# Side-chain choices in a nanobody against an Abi-like protein

The target is an Abi-like protein from Pseudomonadota.

Target sequence: MILIFQMMPMNWSDLEKHFSSARLSRYRASCAGDEVKAATAYVNNMLLAEAMMPMLSVLEIALKNGIHRRLSALYHRADWWEAWASDQAFAWQSREVASAKNKLQRRSEAATTDKIVAELAFGFWSSLFNGSFQTVLWKDLRLVFPRCPKHQRKRQTISSALNLIRNLRNRVFHHEQLLWLTPSLLDLHMKGTEVIGWLDPQLVPWLAQYDRLPATWAISQGYGFG

Starting nanobody, numbered sequentially rather than by an antibody scheme: QVQLVESGGGVVQPGRSLRLSCAASGFTGDVFYMGWYRQAPGKQRELVASIMVDVGVKNYADSVKGRFTISRDNSKNTMYLQMNSLKPEDTAVYYCATILKGRGRPKLYWGQGTQVTVSS

Structure prediction before any mutation:
Amino acid sequence: MILIFQMMPMNWSDLEKHFSSARLSRYRASCAGDEVKAATAYVNNMLLAEAMMPMLSVLEIALKNGIHRRLSALYHRADWWEAWASDQAFAWQSREVASAKNKLQRRSEAATTDKIVAELAFGFWSSLFNGSFQTVLWKDLRLVFPRCPKHQRKRQTISSALNLIRNLRNRVFHHEQLLWLTPSLLDLHMKGTEVIGWLDPQLVPWLAQYDRLPATWAISQGYGFG
Amino acid sequence: QVQLVESGGGVVQPGRSLRLSCAASGFTGDVFYMGWYRQAPGKQRELVASIMVDVGVKNYADSVKGRFTISRDNSKNTMYLQMNSLKPEDTAVYYCATILKGRGRPKLYWGQGTQVTVSS
């Protein structure tokens, strides 16, 4: 995408009219009150959110399909969640499946297994790595990450990594600032790419062909250079 | 302390070539990303070419594809930008950038820039 000329800046009051002073206040404060720099930072934040989408998309889709394959094998059925229907340990998960089915019905879509898998949110998939499922699921779910090094392939390590990505995903989709995170957006993006490599290392160079995050990050940081 | 030093800039006629170098010093750890950026007067800094070092994937701006080549000397901490078929539109200050992943968190570093001027 070409930003031809930076030529059509909105003034700060127009930005506040449409995006609120509350939302914009962090950008202004972080730029020492310089409204031109703050407006640029706001635009850079949108570009960073855009650049995060390939990594987030690849990770979420590959993860859920990997889990789907392992649980289908474990329970010997594609609708493996049905094995949980009377098990109180999975009550929350069963409610999430019911919600997904209801959403599909409201859209006049058949609740096939593939559509249910696609409808379930990232939080559903990451919850399967919680400590309460160590005994029941971890032995099989560790196989979703065949290239995770043995010393790192522990339920708690995987769960923590997935929770970091879930929180990042939520920030991106809620349009929150990404410029001044600790750990940094760059750090979190590299963690997500590492998790992708644990699933299948061939995905990493493939994703890199479309991954604009390092360059977008560099531009967003270089803007405040001297 | 980490330093990036660009060299190889200059004044050339359209159609000619230049080779920019970026020498990195003062760090320990792995280079994750290396990139060349440029900034013309009155314009925003833009990506020219980059390499994701651990997977070897290179990316180029559309305006330089087929004319510019990014490369790295694995035995040295040096990155290059070979610029062929230069156009007046390539006139800018060129900056190298590197993301280093040592024992700590990844961090971005910039060079001070080298001027490239393409004029007849």
């Amino acid at each position: 995408m070409i930003l031809i000329f930076q030529m059509m800046p909105m003034n700060w009051s127009d930005l506040e009219k449409h995006f609120s002073s509350a939302r914009l206040s962090r950008y202004r404060a972080s730029c020492a009150g310089d409204e031109v720099k703050a407006a640029t930072a706001y635009v850079n934040n949108m570009l960073l959110a855009e650049a995060m989408m390939p990594m987030l998309s690849v990770l979420e889709i590959a993860l859920k399909n990997g889990i789907h394959r392992r649980l289908s094998a474990l329970y010997h059925r594609a609708d493996w969640w049905e094995a949980w229907a009377s098990d109180q340990a999975f009550a929350w998960q069963s409610r999430e499946v019911a919600s997904a089915k209801n959403k599909l019905q409201r859209r006049s879509e058949a609740a096939t297994t593939d559509k249910i898998v696609a409808e379930l949110a990232f939080g559903f998939w990451s919850s399967l790595f919680n400590g309460s499922f160590q005994t029941v699921l971890w032995k099989d779910l560790r196989l979703v990450f065949p290239r995770c090094p043995k010393h790192q392939r522990k339920r708690q390590t995987i769960s923590s990594a997935l929770n970091l990505i879930r929180n990042l995903r939520n920030r991106v989709f809620h349009h929150e600032q990404l410029l001044w995170l600790t750990p940094s957006l760059l750090d979190l993006h590299m963690k997500g790419t590492e998790v992708i490599g644990w699933l299948d290392p061939q995905l990493v160079p493939w994703l890199a062909q479309y991954d604009r995050l390092p360059a977008t990050w560099a531009i967003s940081q270089g803007y405040g250079f001297g | 302390q980490v330093q990036l030093v660009e060299s190889g800039g200059g004044v050339v006629q359209p159609g000619r070539s230049l080779r920019l170098s970026c020498a990195a010093s003062g760090f320990t750890g792995d280079v994750f990303y290396m990139g060349w950026y440029r900034q013309a007067p009155g314009k925003q800094r833009e990506l020219v070419a980059s390499i994701m070092v651990d997977v070897g994937v290179k990316n180029y701006a559309d305006s330089v594809k087929g004319r510019f080549t990014i490369s790295r000397d694995n035995s040295k901490n040096t990155m290059y930008l070979q610029m062929n078929s230069l156009k007046p539109e390539d006139t800018a200050v060129y900056y190298c950038a590197t993301i280093l992943k040592g024992r700590g968190r990844p961090k971005l570093y910039w060079g001070q820039g080298t001027q490239v001027t393409v004029s007849s």

All structures here are computed, and each outcome comes from comparing predicted interfaces rather than from measurement.

## Design 1: V57F

Val57, in the binder's CDR2, rests against the target's Pro205, Ala208 and Gln209. With phenylalanine in its place, computed binding goes down. The ring keeps only the contact with Gln209, which suggests that it is too large to settle against the helix as valine does. The starting sequence remains the template, the best design so far, on which the next substitution is made.

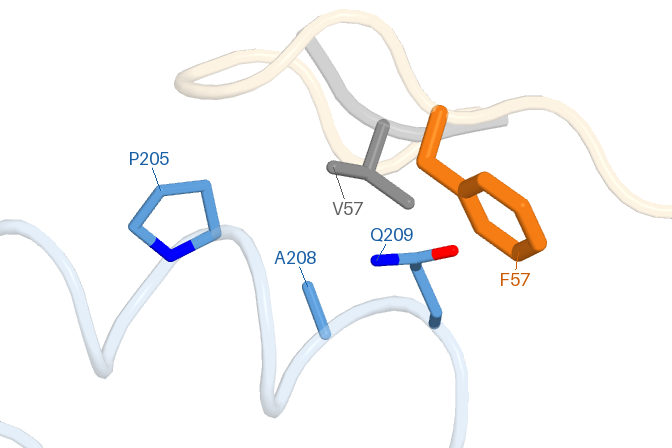
V57F with the target's Pro205, Ala208 and Gln209, showing the old side chain in gray, the new one in orange and target residues in blue. These views use one predicted model apiece and draw its polar contacts as dashes; the discussion ignores those that don't recur across predictions.

## Design 2: L108E

Glutamate replaces Leu108 of the binder's CDR3, which touches the target's Ala218 and Gln221. The substitution is predicted to be neutral, and leucine stays. Glu108 loses Ala218, keeps Gln221 and forms a hydrogen bond to the target's Trp217. The polar gain may roughly repay the lost nonpolar packing.

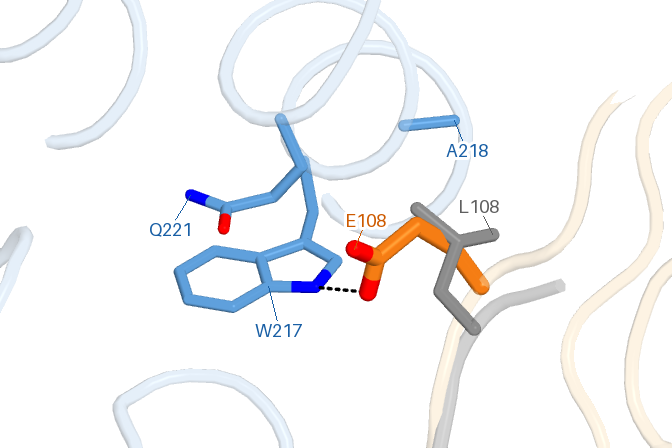
L108E beside the target's Trp217, Ala218 and Gln221.

## Design 3: K101D

Lys101 in CDR3 lies against the target's Met190. When it becomes aspartate, predicted binding is reduced. Asp101 has no lasting contact with the target. Lysine carries its charge on a long hydrocarbon stem that can pack against methionine, and the short, charged aspartate probably cannot do the same.

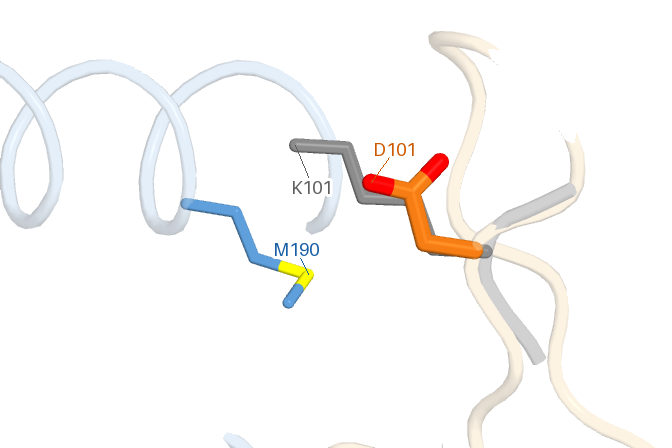
K101D with the target's Met190.

## Design 4: V57W

Tryptophan now takes the place of the binder's Val57, next to the target's Pro205, Ala208 and Gln209. This is predicted to be deleterious. Trp57 touches Ala208 and Gln209 and hydrogen-bonds to the Ala208 backbone, but like phenylalanine it loses Pro205. The added bond apparently does not make up for valine's close fit.

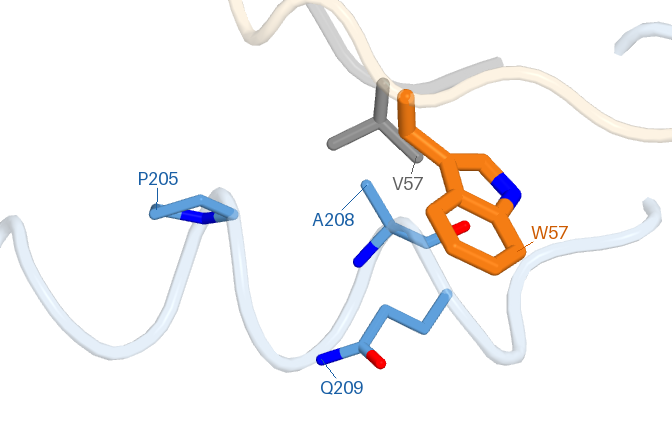
V57W alongside Pro205, Ala208 and Gln209 of the target.

## Design 5: V55S

Val55 in CDR2, which contacts the target's Pro205, is changed to serine. Computed binding goes down, so valine is retained. Ser55 still touches Pro205, and the contacts offer no clear explanation. A small polar side chain may simply be a poorer partner for the nonpolar proline ring.

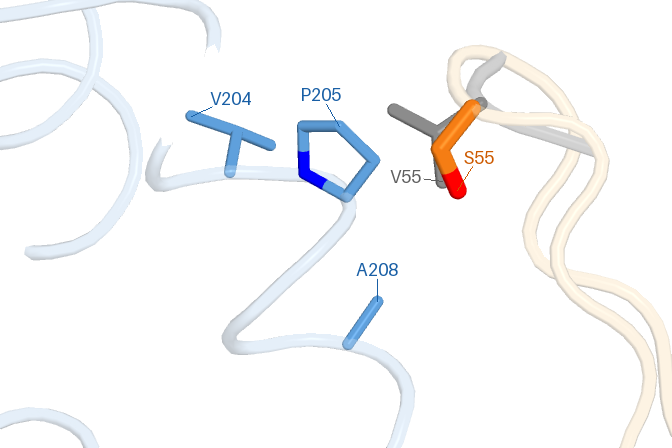
V55S near the target's Val204, Pro205 and Ala208.

## Design 6: F32Y

Phe32 in CDR1 sits against the target's Met190, and tyrosine adds a hydroxyl to its ring. Predicted binding is improved, and F32Y enters the template. Tyr32 keeps Met190 without a new hydrogen bond to the target, while the binder's Tyr33 gains the target's Ala215. A subtle change in seating may be responsible, although the contacts do not settle it.

Contacts from the binder's Met52 and Arg105 to the target's Asp211 and Pro183, respectively, disappear. They also disappear in every preceding design, so they say little about the outcome.

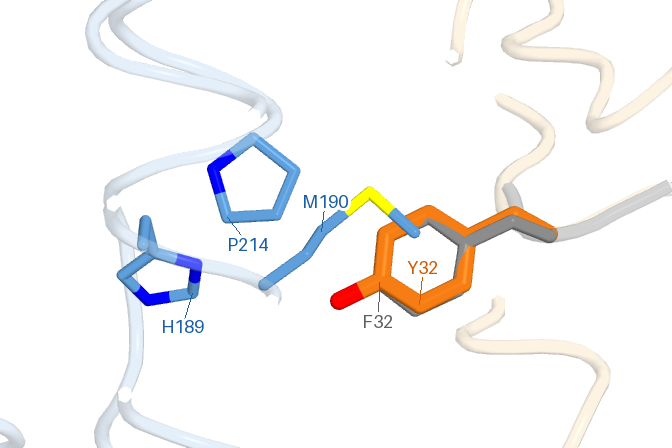
F32Y with His189, Met190 and Pro214 of the target.

## Design 7: R105K

Lysine replaces Arg105 in CDR3, which forms a salt bridge with the target's Asp187 in the starting design but only grazes it in the current template. Predicted binding is essentially unchanged, and arginine stays. Lys105 is just as loosely associated with Asp187, so one marginal contact seems to have replaced another.

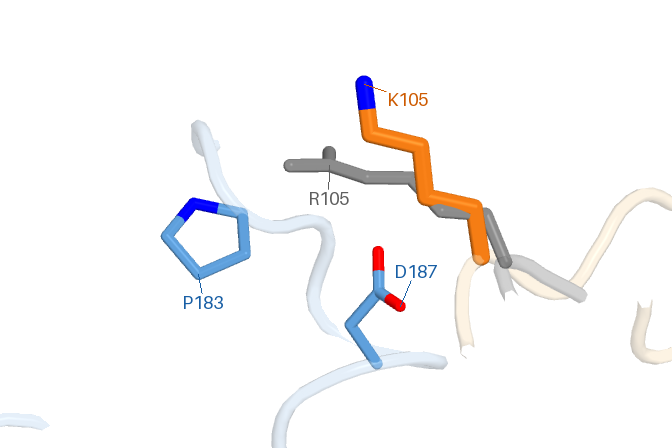
R105K near the target's Pro183 and Asp187.

## Design 8: L108W

The binder's Leu108, in contact with the target's Ala218 and Gln221, becomes tryptophan. Computed binding goes down sharply. Trp108 keeps Ala218 but trades Gln221 for the target's Pro214, while the binder's Met52 loses Pro214 and its Tyr33 loses the target's Ala215. The bulky indole probably intrudes on the middle of the interface and unsettles the packing there.

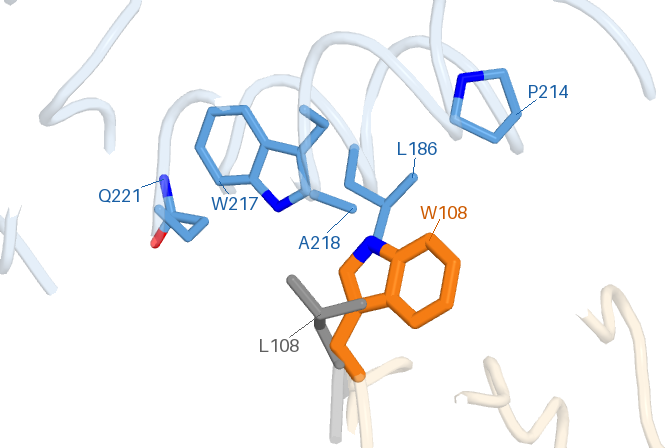
L108W among the target's Leu186, Pro214, Trp217, Ala218 and Gln221.

## Design 9: I99F

Ile99 in CDR3 touches the target's Leu186. Phenylalanine at this position is predicted to be deleterious. The ring keeps Leu186 and also reaches the target's Pro214 and Ala218, but the binder's Tyr33 parts from the target's Ala215. Touching more residues need not mean fitting better, and the ring may crowd this space.

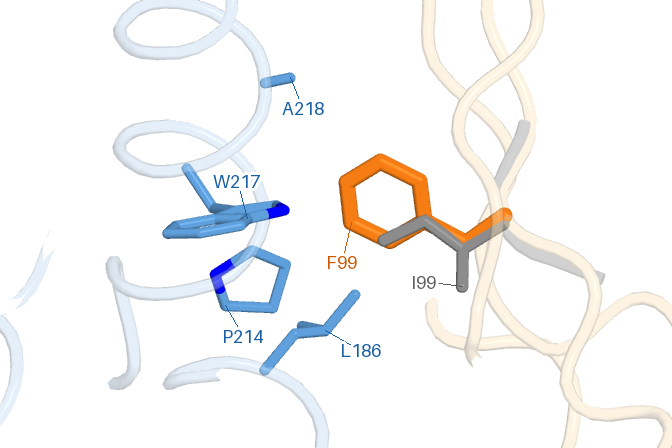
I99F with the target's Leu186, Pro214, Trp217 and Ala218.

## Design 10: R105I

The binder's Arg105, with its faint contact to the target's Asp187, is exchanged for isoleucine. Computed binding holds about level, and the template is kept. Ile105 finds no stable partner on the target. Since neither keeping nor removing the charge matters much, this side chain probably contributes little in this template.

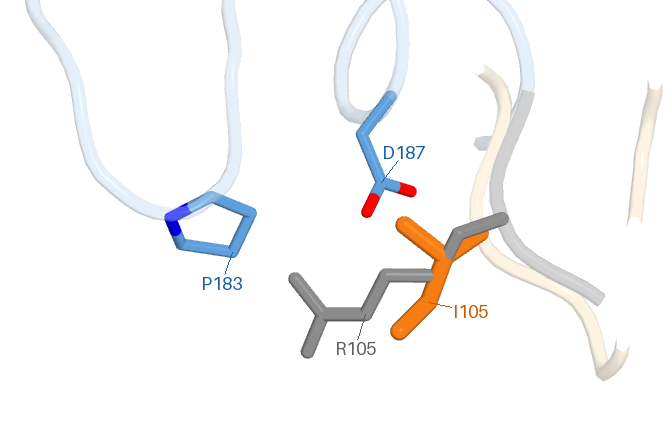
R105I with Pro183 and Asp187 of the target.

## Design 11: I99L

The binder's Ile99, beside the target's Leu186, is replaced by its isomer leucine. Predicted binding is greatly reduced. Leu99 retains Leu186 and adds the target's Pro214, so the contacts do not account for the drop. Together with I99F, the result suggests a need for isoleucine's shape, whose branch close to the backbone may help to position CDR3.

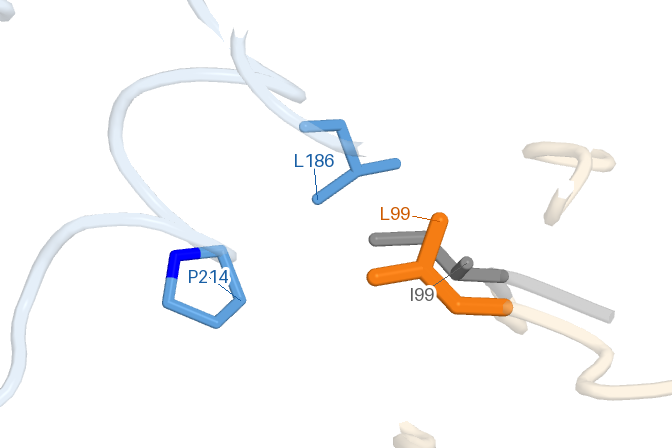
I99L beside the target's Leu186 and Pro214.

## Design 12: M52F

In the template, Met52 of CDR2 contacts the target's Pro214. With phenylalanine here, computed binding goes up, and M52F is carried forward with F32Y. Phe52 spans the target's Ala208, Asp211 and Pro214. The binder's Ile99 also gains Pro214, although its Tyr33 loses the target's Ala215. A flat, rigid ring likely covers this patch more steadily than flexible methionine.

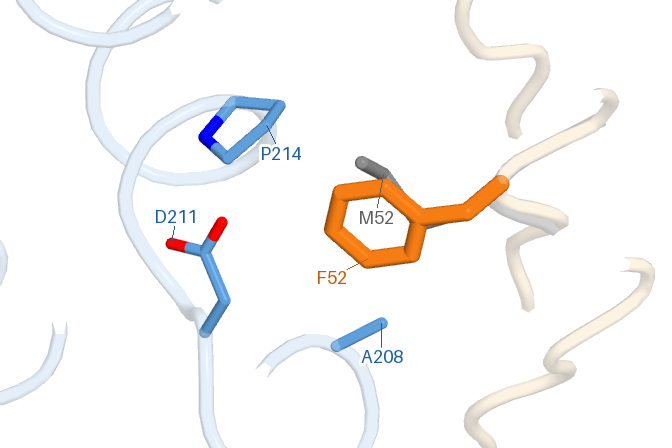
M52F with the target's Ala208, Asp211 and Pro214.

## Design 13: F52L

Leucine replaces the binder's new Phe52, which lies across the target's Ala208, Asp211 and Pro214. The substitution is predicted to be deleterious. Leu52 holds Ala208 and Pro214 but not Asp211, and the binder's Ile99 loses Pro214. Being hydrophobic seems insufficient here without the reach of the ring.

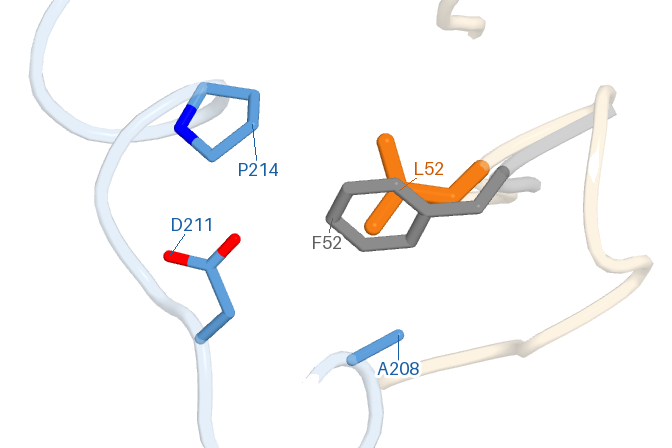
F52L alongside Ala208, Asp211 and Pro214 of the target.

## Design 14: P106S

Pro106 in CDR3 nestles against the target's Leu186, Asp187 and Met190. Changing it to serine is predicted to be beneficial, and P106S joins the template. Ser106 gives up Met190, keeps Leu186 and makes both backbone and side-chain hydrogen bonds to Asp187. Proline has neither a backbone NH nor a hydroxyl to donate, so the gain plausibly comes from giving this aspartate polar partners.

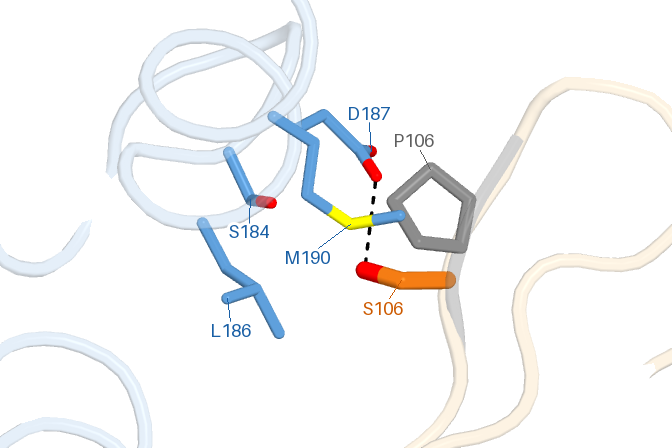
P106S among the target's Ser184, Leu186, Asp187 and Met190.

## Design 15: F52W

The binder's Phe52, on the target's Ala208, Asp211 and Pro214, is enlarged to tryptophan. Predicted binding is reduced. Trp52 keeps these partners and adds the target's His189, but the binder's Ile99 loses Pro214, as it does with F52L. Phenylalanine may be the size that covers the patch while letting Ile99 approach.

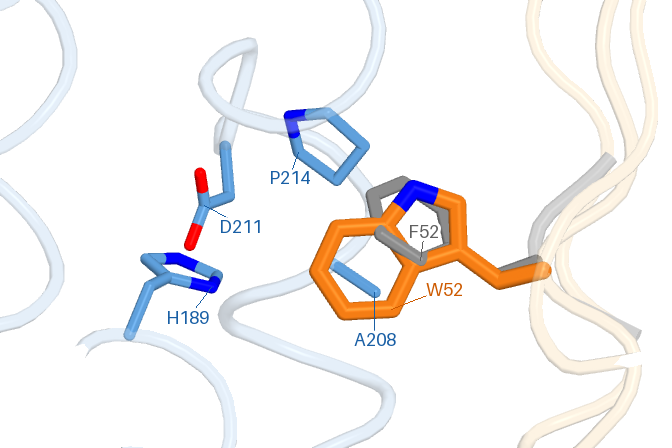
F52W with the target's His189, Ala208, Asp211 and Pro214.

## Design 16: V57Y

Tyrosine is substituted for the binder's Val57, which still meets the target's Pro205, Ala208 and Gln209. Computed binding goes down steeply. Tyr57 keeps Ala208 and Gln209 but loses Pro205, and a new hydrogen bond from the binder's Asn59 to the target's Arg212 does not rescue the design. Every aromatic residue tried here loses Pro205, which points to a site suited to a compact side chain.

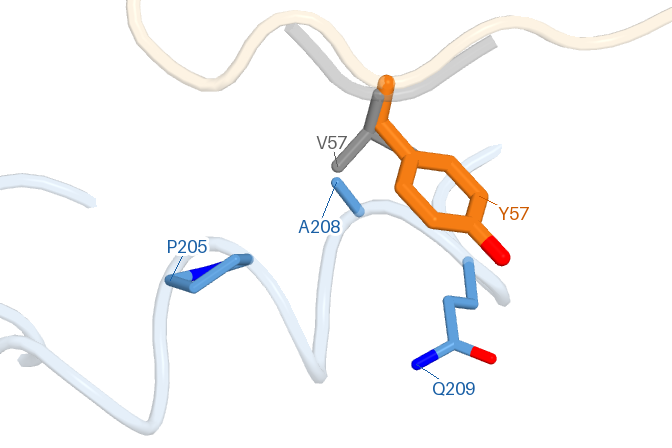
V57Y near the target's Pro205, Ala208 and Gln209.

## Design 17: S106R

The binder's Ser106, which touches the target's Leu186 and hydrogen-bonds to its Asp187, becomes arginine. The predicted effect is neutral, so serine stays. Arg106 makes no persistent target contact, but the binder's Lys107 now meets Leu186 and forms a salt bridge with Asp187. The loop appears to rearrange so that a neighbor takes over serine's role.

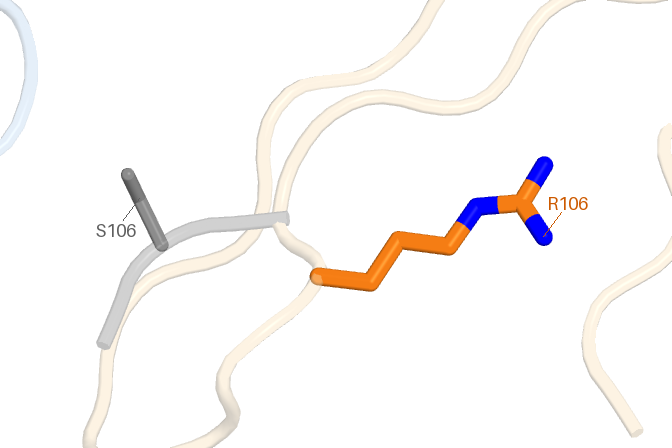
S106R, with the old binder laid onto the new pose and no target residue near enough to be drawn.

## What this target wants from a binder

The best design overall is design 14, which carries F32Y, M52F and P106S. Its predicted binding is greatly improved over the start, and its interface is modelled with confidence.

Final sequence: QVQLVESGGGVVQPGRSLRLSCAASGFTGDVYYMGWYRQAPGKQRELVASIFVDVGVKNYADSVKGRFTISRDNSKNTMYLQMNSLKPEDTAVYYCATILKGRGRSKLYWGQGTQVTVSS

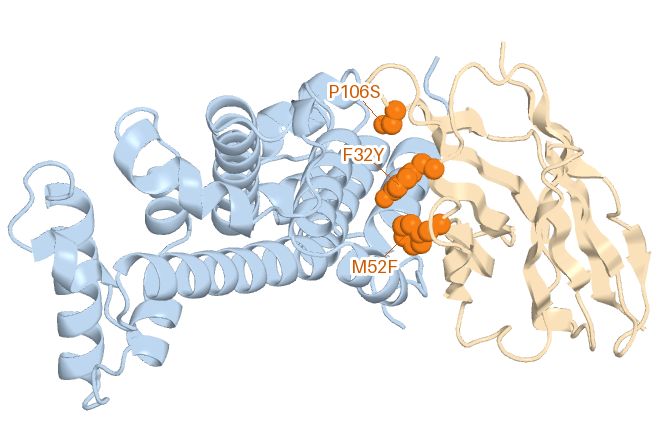
The whole final complex, with the target in pale blue, the binder in pale orange and side chains that differ from the start as orange spheres.

The predictions favor closely fitted, largely nonpolar side chains against a mostly helical site. In CDR2, they favor phenylalanine at 52 over methionine, leucine or tryptophan to cover the target's Ala208, Asp211 and Pro214, with compact valines at 55 and 57 against the target's Pro205. The target's Met190 is best served by tyrosine at binder position 32 and the long side chain of lysine at 101.

In CDR3, the predictions favor isoleucine at 99 against the target's Leu186 and Pro214. They also favor a polar partner for the target's Asp187, supplied by the binder's Ser106 or, about equally well, by a repositioned Lys107. Binder position 108 accepts leucine or glutamate, and 105 tolerates arginine, lysine or isoleucine. The binder's Tyr33 and its framework residues Tyr37, Leu47 and Trp110 line the target helix from Pro214 to Gly222, although no substitution tests their importance.

The changes to avoid, by these predictions, are aromatic rings at binder position 57, leucine or phenylalanine at 99, tryptophan at 108, serine at 55 and aspartate at 101. Across the modelled interface, a side chain's fit appears to matter more than how many target residues it can reach.